Designing a nanobody against an I78 family peptidase inhibitor

This site on the I78 family peptidase inhibitor from Rhodospirillum rubrum asks a binder to cover two kinds of chemistry at once. Leucine, isoleucine and valine side chains offer nonpolar surface, while a neighbouring proline-rich loop also exposes polar groups that cost energy to bury without partners. All structures and outcomes here were computed rather than measured, so the predicted effects on binding may be mistaken.

Target sequence: PPTVEAESLPIASPTACGAASLEDRVGGPLLPSGTPDPTDGPFLRLSDLPQPHRILVPGAFATEDFRPDRLNVHLDSLGRVARLTCG

Starting nanobody: QVQLVESGGGLVQAGGSLRLSCTASGRTSGIVLMAWFRQAPGKEREFLATVFWLTGVTYYMDSVKGRFTISRDKGKNTVYLQMDSLKPEDTAVYYCTAEDSERPYTKYWGQGTQVTVSS

Computed backbone of the complex, before any changes:
């Protein structure tokens, strides 16, 4: 299927994939399973993300297939969660 | 399935350096990140650093930031841990991990490689 830059993806309501319930984690690192909680601030673990999901990094291209129940986890250049979208 | 094999451990004097390697084989296309953990005798397993596979973006625990560097070579399916300014407290078994977020989510562990830092 065609691809576009991740920033251009069509998106669904943030409740469709669980993004709304995770909004308070934005700004924090995406961590491996089995890691300690950071002493303060938000975080997510890869193992705790709703399925289906995909991880999108700066400058990445992604398919335009639309899945309203798929969580897109957008990371910044420091590996922190920049935003969460459904699509 | 994914198999992870660590290498590069050994005995080193305090202040020295070691580079650990971990090569992934098998069905590796779904790997999102690789990471290093360690476990010292009598202590709980400790996360050290992770690298995201597609871009090389890294995250480190404060305890090792500045001394340890994680990196990867996608062409060799290999992640590295460069450990500098080693201390006796760094003595541990070092484990490589990989996490695959394809359905189903799976975490893989290597067998571990021993690092011993003598004073």
């Amino acid at each position: 299927p065609p691809t576009v830059e991740a920033e251009s993806l069509p998106i669904a309501s943030p409740t469709a994939c669980g993004a709304a319930s995770l909004e308070d984690r934005v700004g924090g690192p995406l961590l491996p399973s089995g890691t300690p909680d950071p002493t303060d601030g938000p975080f997510l673990r890869l193992s705790d993300l709703p399925q289906p999901h995909r991880i999108l990094v700066p400058g990445a291209f992604a398919t335009e297939d639309f899945r309203p129940d798929r969580l897109n986890v957008h990371l910044d250049s420091l590996g922190r969660v920049a935003r969460l979208t459904c699509g | 399935q994914v198999q992870l094999v660590e290498s590069g451990g050994g005995l080193v004097q305090a202040g020295g350096s070691l580079r650990l390697s971990c090569t992934a084989s098998g069905r590796t296309s779904g790997i999102v990140l690789m990471a290093w953990f360690r476990q010292a005798p009598g202590k709980e397993r400790e996360f050290l650093a992770t690298v995201f596979w597609l871009t090389g973006v890294t995250y480190y625990m404060d305890s090792v930031k500045g001394r340890f560097t994680i990196s990867r070579d996608k062409g060799k399916n290999t992640v590295y841990l460069q450990m500098d300014s080693l201390k006796p407290e760094d003595t541990a078994v070092y484990y490589c991990t990989a996490e695959d977020s394809e359905r189903p989510y799976t975490k893989y562990w290597g067998q571990g490689t021993q690092v011993t830092v003598s004073s």

Numbering runs sequentially along each chain, not by an antibody scheme. Every edit was in the binder, and each mutant was built on and compared with the incumbent, the best design up to that point.

Phe52→Tyr, in CDR2, left predicted binding essentially unchanged. Both rings lay against the target's Leu30 and Leu75, and the new hydroxyl added a hydrogen bond to the Leu30 backbone. That bond may only have repaid the cost of taking the hydroxyl out of water. Phe52 stayed.

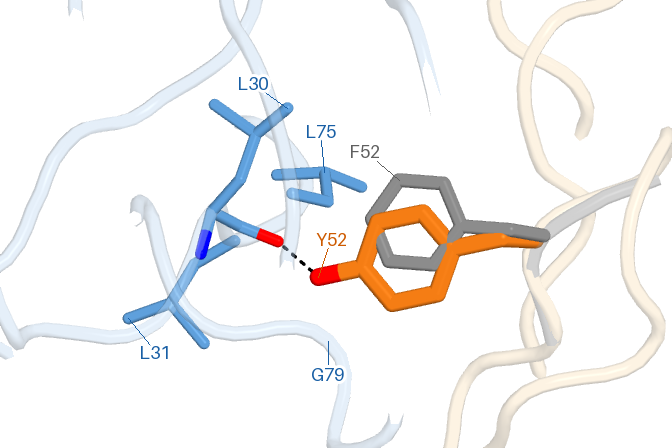
Phe52→Tyr beside target Leu30, Leu31, Leu75 and Gly79, with the old side chain gray, the new one orange and target residues blue. These views use one predicted model apiece and draw its polar contacts as dashes; the discussion ignores those that don't recur across predictions.

Arg103→Ala, in CDR3, scored level with the incumbent and was not kept. Arginine had sat near the target's like-charged Arg67, whereas alanine only grazed target Gln51, and the binder's Ser101 gained a backbone hydrogen bond to target His53. Any repulsion between the arginines was apparently minor.

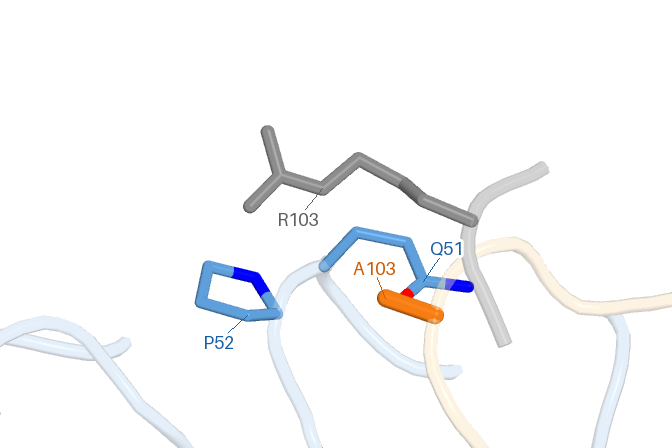
Arg103→Ala near target Gln51 and Pro52.

Tyr59→Ser in CDR2 with Glu99→Asp in CDR3 was predicted to bind far worse, and was dropped. Tyrosine had covered the target's Pro29 and Leu31, while glutamate had touched Pro32 and Leu46 and hydrogen-bonded to the Ser33 backbone. The mutant could not be docked reliably. Both edits shortened a contacting side chain, and either could have been responsible.

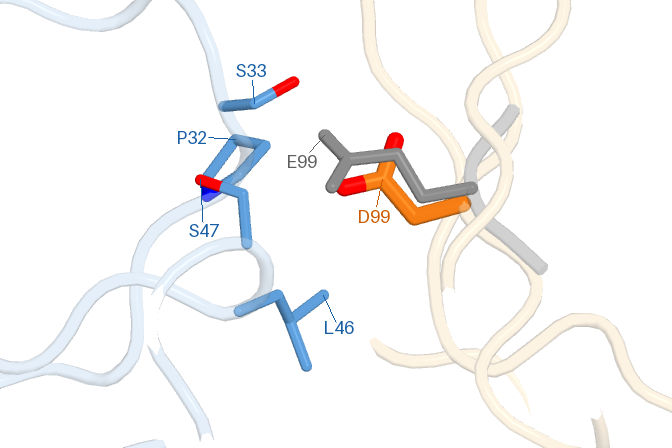
Glu99→Asp near target Pro32, Ser33, Leu46 and Ser47.

Val32→Tyr, in CDR1, came out far behind in the prediction and was discarded. Valine had fitted against the target's Leu46 and Ile55, but the mutant yielded no trustworthy complex. A spot suited to a small branched group probably lacked room for a phenol ring.

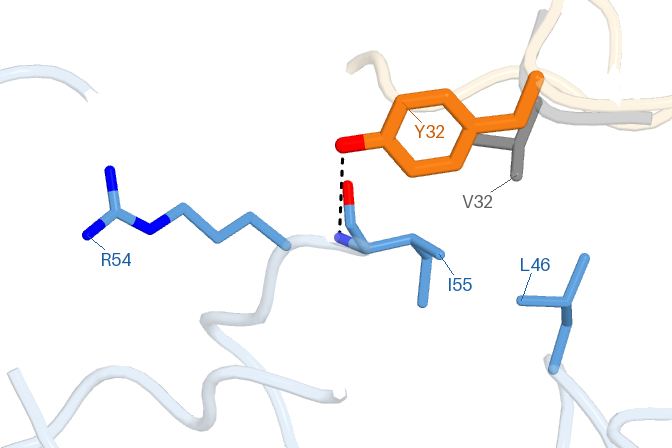
Val32→Tyr near target Leu46, Arg54 and Ile55.

Leu33→Gly in CDR1 with Phe52→Glu scored far below the incumbent, which remained. The binder's Leu33 had bridged target Pro32 and Leu46, and Phe52 had rested on target Leu30 and Leu75. No dependable binding geometry emerged. Removing one nonpolar side chain and placing a charge among leucines were both plausible causes.

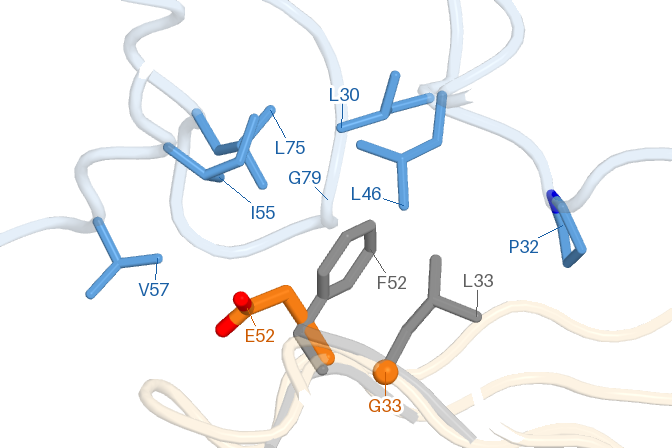
Phe52→Glu and Leu33→Gly overlaid on the earlier design's pose, with target Leu30, Pro32, Leu46 and Leu75.

Glu99→Ile was predicted to be severely damaging and was rejected. The model could no longer place the binder with confidence. Isoleucine offered carbon to the target's Pro32 and Leu46, but its side chain could not replace glutamate's hydrogen bond to the Ser33 backbone, suggesting that nonpolar contact alone was insufficient here.

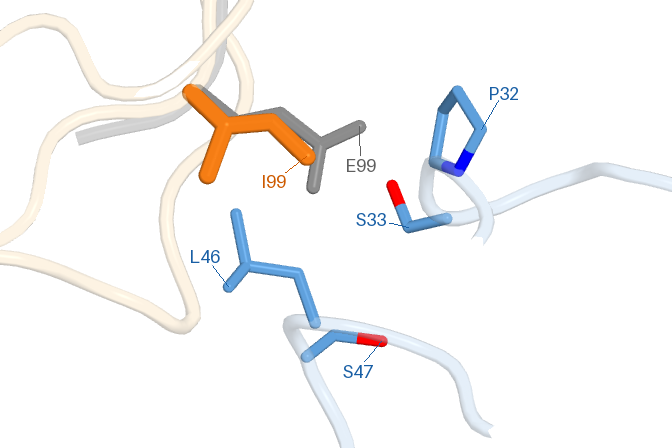
Glu99→Ile overlaid on the earlier design's pose, with target Pro32, Ser33, Leu46 and Ser47.

With Thr55→Leu, in CDR2, predicted binding was stronger, and this mutant became the incumbent. Leucine contacted the target's Val57 as threonine had, but with a larger, wholly nonpolar side chain. Elsewhere, the binder's Leu54 reached that same valine, Phe52 reached target Ile55, and framework Phe47 reached target Pro36. The binder seems to have settled more closely onto the nonpolar surface.

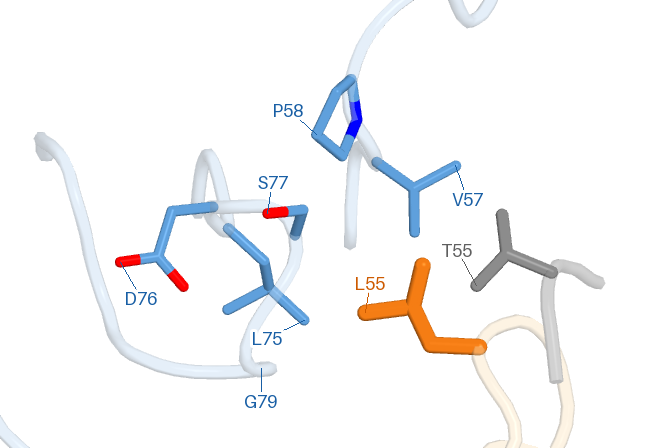
Thr55→Leu near target Val57, Pro58, Leu75 and Ser77.

Thr50→Leu in CDR2 with Ser101→Phe in CDR3 fell far behind in the prediction and was set aside. Threonine had lain against the target's Pro32 and serine against His53, and the enlarged pair gave no credible complex. Crowding was a likely cause, though it could not be assigned to either position.

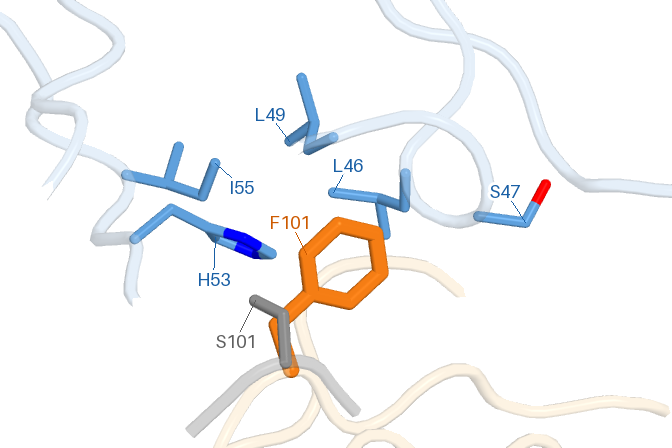
Ser101→Phe overlaid on the earlier design's pose, with target Leu46, Ser47, His53 and Ile55.

Tyr59→Arg with Pro104→Tyr, the latter in CDR3, was predicted to bind better, and both edits were carried forward. Tyr59 had been touching the target's Leu31, while arginine lay along both Pro29 and Leu31, despite approaching the like-charged Arg80. Position 104 only brushed target Gln51 before and after, and the binder's Phe47 lost contact with target Pro32. These contacts did not show which edit helped.

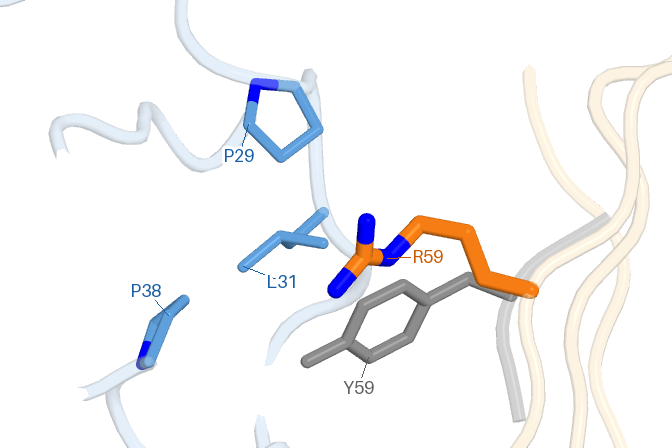
Tyr59→Arg near target Pro29, Leu31 and Pro38.

Glu99→Ser scored far below the new incumbent and was not retained. Serine gave up the contact with target Pro32 and the hydrogen bond to the Ser33 backbone, and scarcely reached Leu46. The binder's Val32 also lost target Leu46. A new backbone hydrogen bond from binder Arg103 to target His53, and packing of Tyr104 on target Gln51, did not compensate. Taken with the isoleucine and aspartate mutants, this suggested a need for both length and a polar tip.

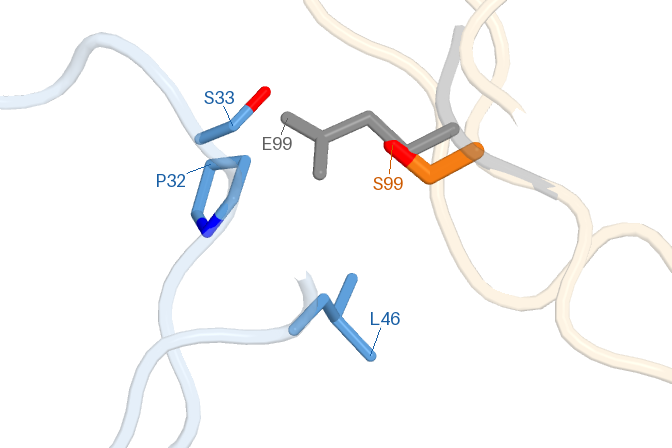
Glu99→Ser near target Pro32, Ser33 and Leu46.

Phe52→Leu was predicted to be advantageous and joined the incumbent. The ring had been touching the target's Leu30, Val57 and Leu75, whereas leucine kept only Leu75. The contacts therefore did not explain the gain, although a smaller, more adaptable nonpolar group may have fitted with less strain.

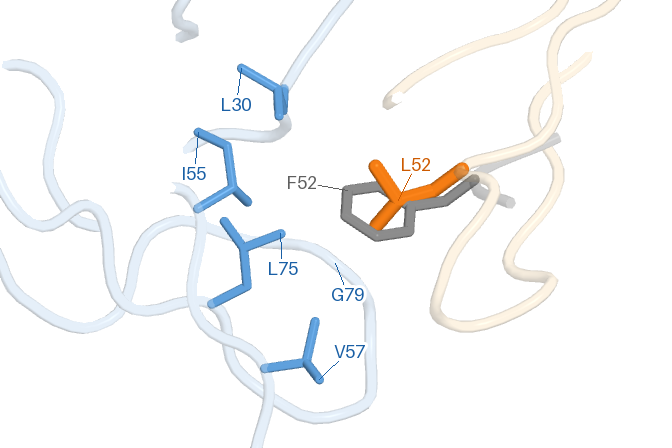
Phe52→Leu near target Leu30, Ile55, Val57 and Leu75.

Leu54→Ala, in CDR2, made no appreciable difference to predicted binding and was not adopted. Alanine still touched the target's Val57, so the rest of the leucine side chain probably contributed little.

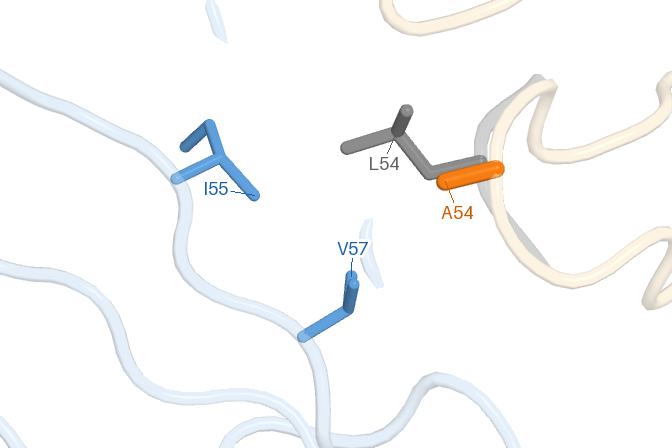
Leu54→Ala near target Ile55 and Val57.

Leu54→Thr was predicted to be tolerated, without a gain. Threonine made only glancing contact with the target's Val57, further suggesting that little depended on packing at this position. Leu54 stayed.

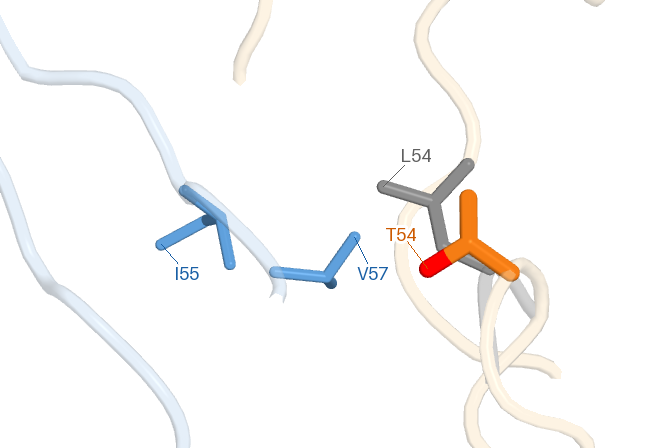
Leu54→Thr near target Ile55 and Val57.

Asp100→Ser, in CDR3, scored about the same as the incumbent and was left out. Neither residue made a lasting contact with the target, so the lost charge presumably had no role at the interface.

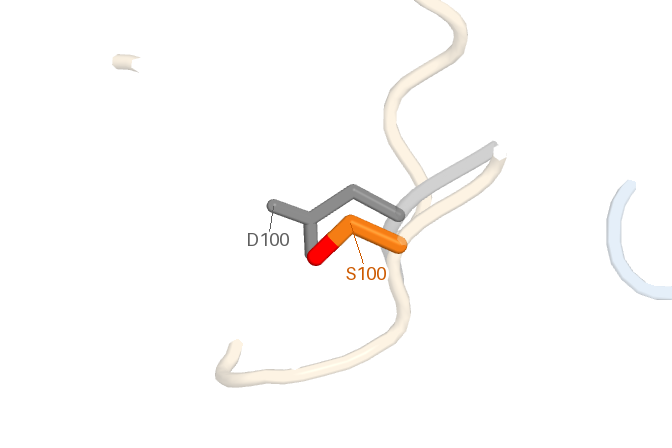
Asp100→Ser, with no target residue close enough to be drawn.

Arg59→Tyr, a return to the starting residue, came out even in the prediction. In this incumbent, arginine touched the target's Pro29 and hydrogen-bonded to the Leu78 backbone, still close to Arg80. Tyrosine instead covered Pro29 and Leu31, while binder Leu33 picked up target Leu30 and binder Phe47 regained target Pro32. The arrangements appeared interchangeable, so the earlier paired gain could not simply be credited to arginine. Arg59 stayed.

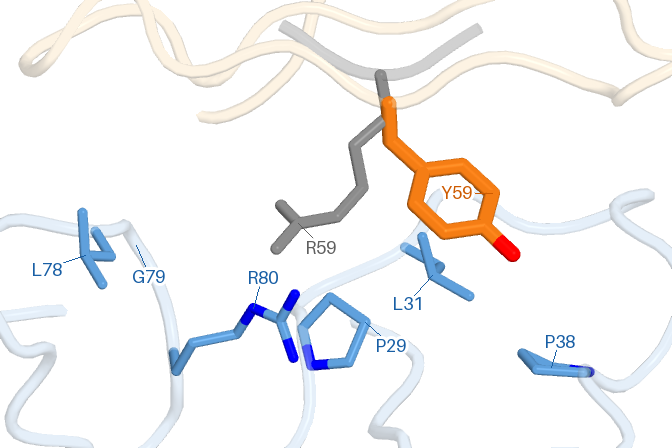
Arg59→Tyr near target Pro29, Leu31, Leu78 and Arg80.

For Leu33→Asn with Leu55→Tyr, predicted binding was much weaker, and neither edit was kept. Asparagine hardly reached the target's Pro32 and Leu46, where leucine had packed. Tyrosine extended beyond target Val57 to Pro58 and Ser77. The binder's Glu99 gained a hydrogen bond to target Ser33, while Phe47 lost target Pro36. Poorer nonpolar packing at position 33 was a reasonable suspect, but the tyrosine may also have shifted the binder.

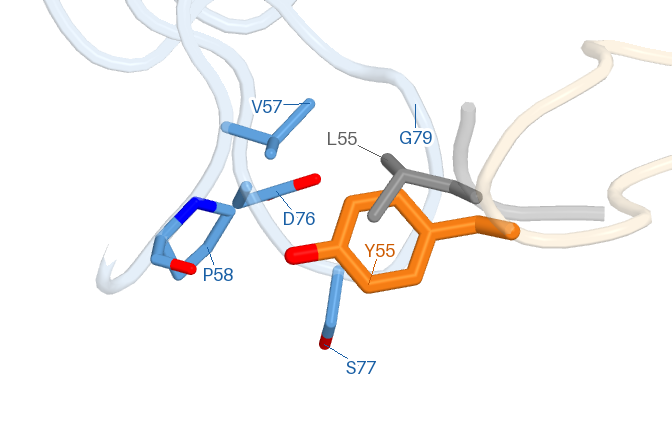
Leu55→Tyr near target Val57, Pro58, Asp76 and Ser77.

Leu52→Arg with Tyr105→His, the latter in CDR3, was predicted to bind far worse and was rejected. Arginine traded packing on the target's Leu75 for a hydrogen bond to the Leu30 backbone. Histidine preserved tyrosine's hydrogen bond to target Ser33 and its contacts with Leu46 and Ser47. The binder's Lys107 lost a hydrogen bond to target Ser33, although Glu99 gained one along with packing there, and Phe47 regained target Pro32. A charge beside the target's leucines seemed the likelier problem, but it was not tested alone.

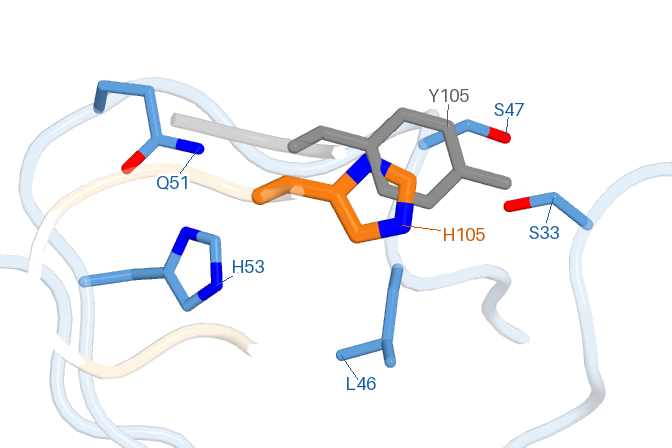
Tyr105→His near target Ser33, Leu46, Ser47 and His53.

Tyr104→Gly left the prediction about where it was, and the incumbent stood. Both residues merely skimmed the target's Gln51, so the ring appeared dispensable. If this position contributed to the earlier paired gain, removing proline's backbone constraint may have been what mattered.

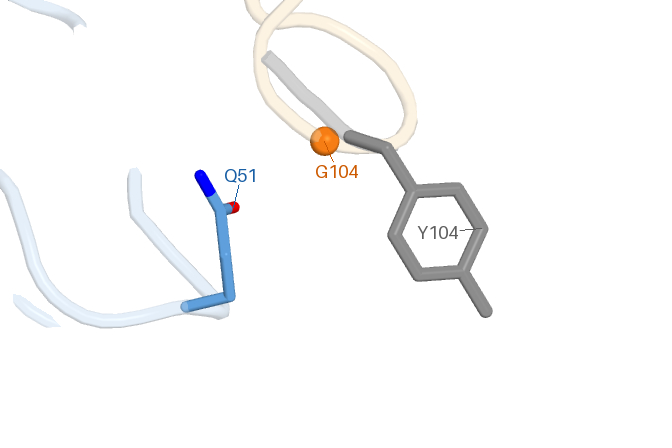
Tyr104→Gly near target Gln51.

Leu33→Ala with Leu52→Lys scored far below the incumbent and was discarded. The leucines had contacted the target's Pro32 and Leu46, and its Leu75, respectively, and without them no reliable complex was found. Again a trimmed side chain at 33 coincided with a charge at 52, so their effects could not be separated.

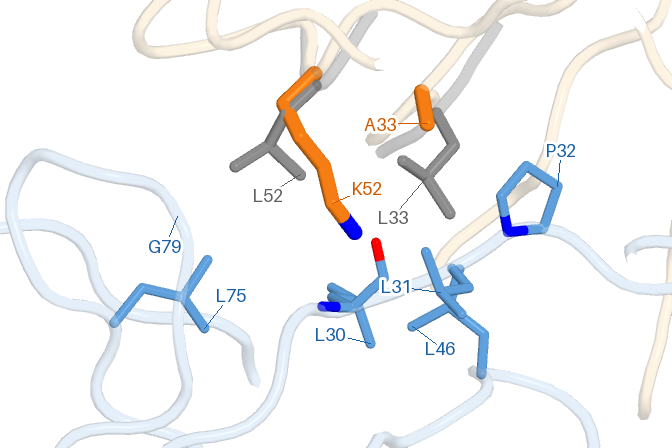
Leu52→Lys and Leu33→Ala overlaid on the earlier design's pose, with target Leu30, Pro32, Leu46 and Leu75.

The best design overall carried Phe52→Leu, Thr55→Leu, Tyr59→Arg and Pro104→Tyr. It was predicted to bind far better than the starting nanobody, with a confidently modelled interface.

Final nanobody: QVQLVESGGGLVQAGGSLRLSCTASGRTSGIVLMAWFRQAPGKEREFLATVLWLLGVTRYMDSVKGRFTISRDKGKNTVYLQMDSLKPEDTAVYYCTAEDSERYYTKYWGQGTQVTVSS

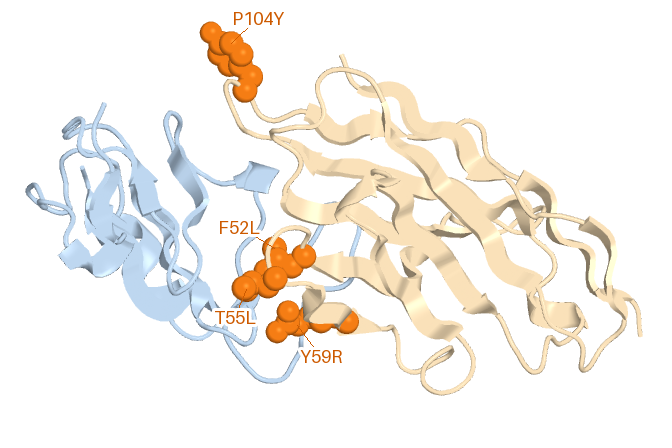
The whole final complex, with the target pale blue, the binder pale orange and side chains that differ from the start as orange spheres.

For this target, the predictions favor aliphatic side chains on the nonpolar surface: binder Val32 against target Leu46 and Ile55, binder Leu33 against target Pro32 and Leu46, binder Leu52 against target Leu75, and binder Leu55 against target Val57. They also favor a long polar side chain at binder position 99, where glutamate reached the backbone of target Ser33, a residue also held by binder Tyr105 and Lys107. Position 59 accepted arginine or tyrosine along target Pro29, while 54, 100, 103 and 104 tolerated the smaller residues tried.

The clearest things to avoid, according to the predictions, are a bulky ring at binder position 32 and a short or purely nonpolar replacement for Glu99. Shrinking Leu33 or making it polar, putting a charge at 52, and enlarging Thr50 and Ser101 were also disfavored, though only in paired edits that left individual blame uncertain.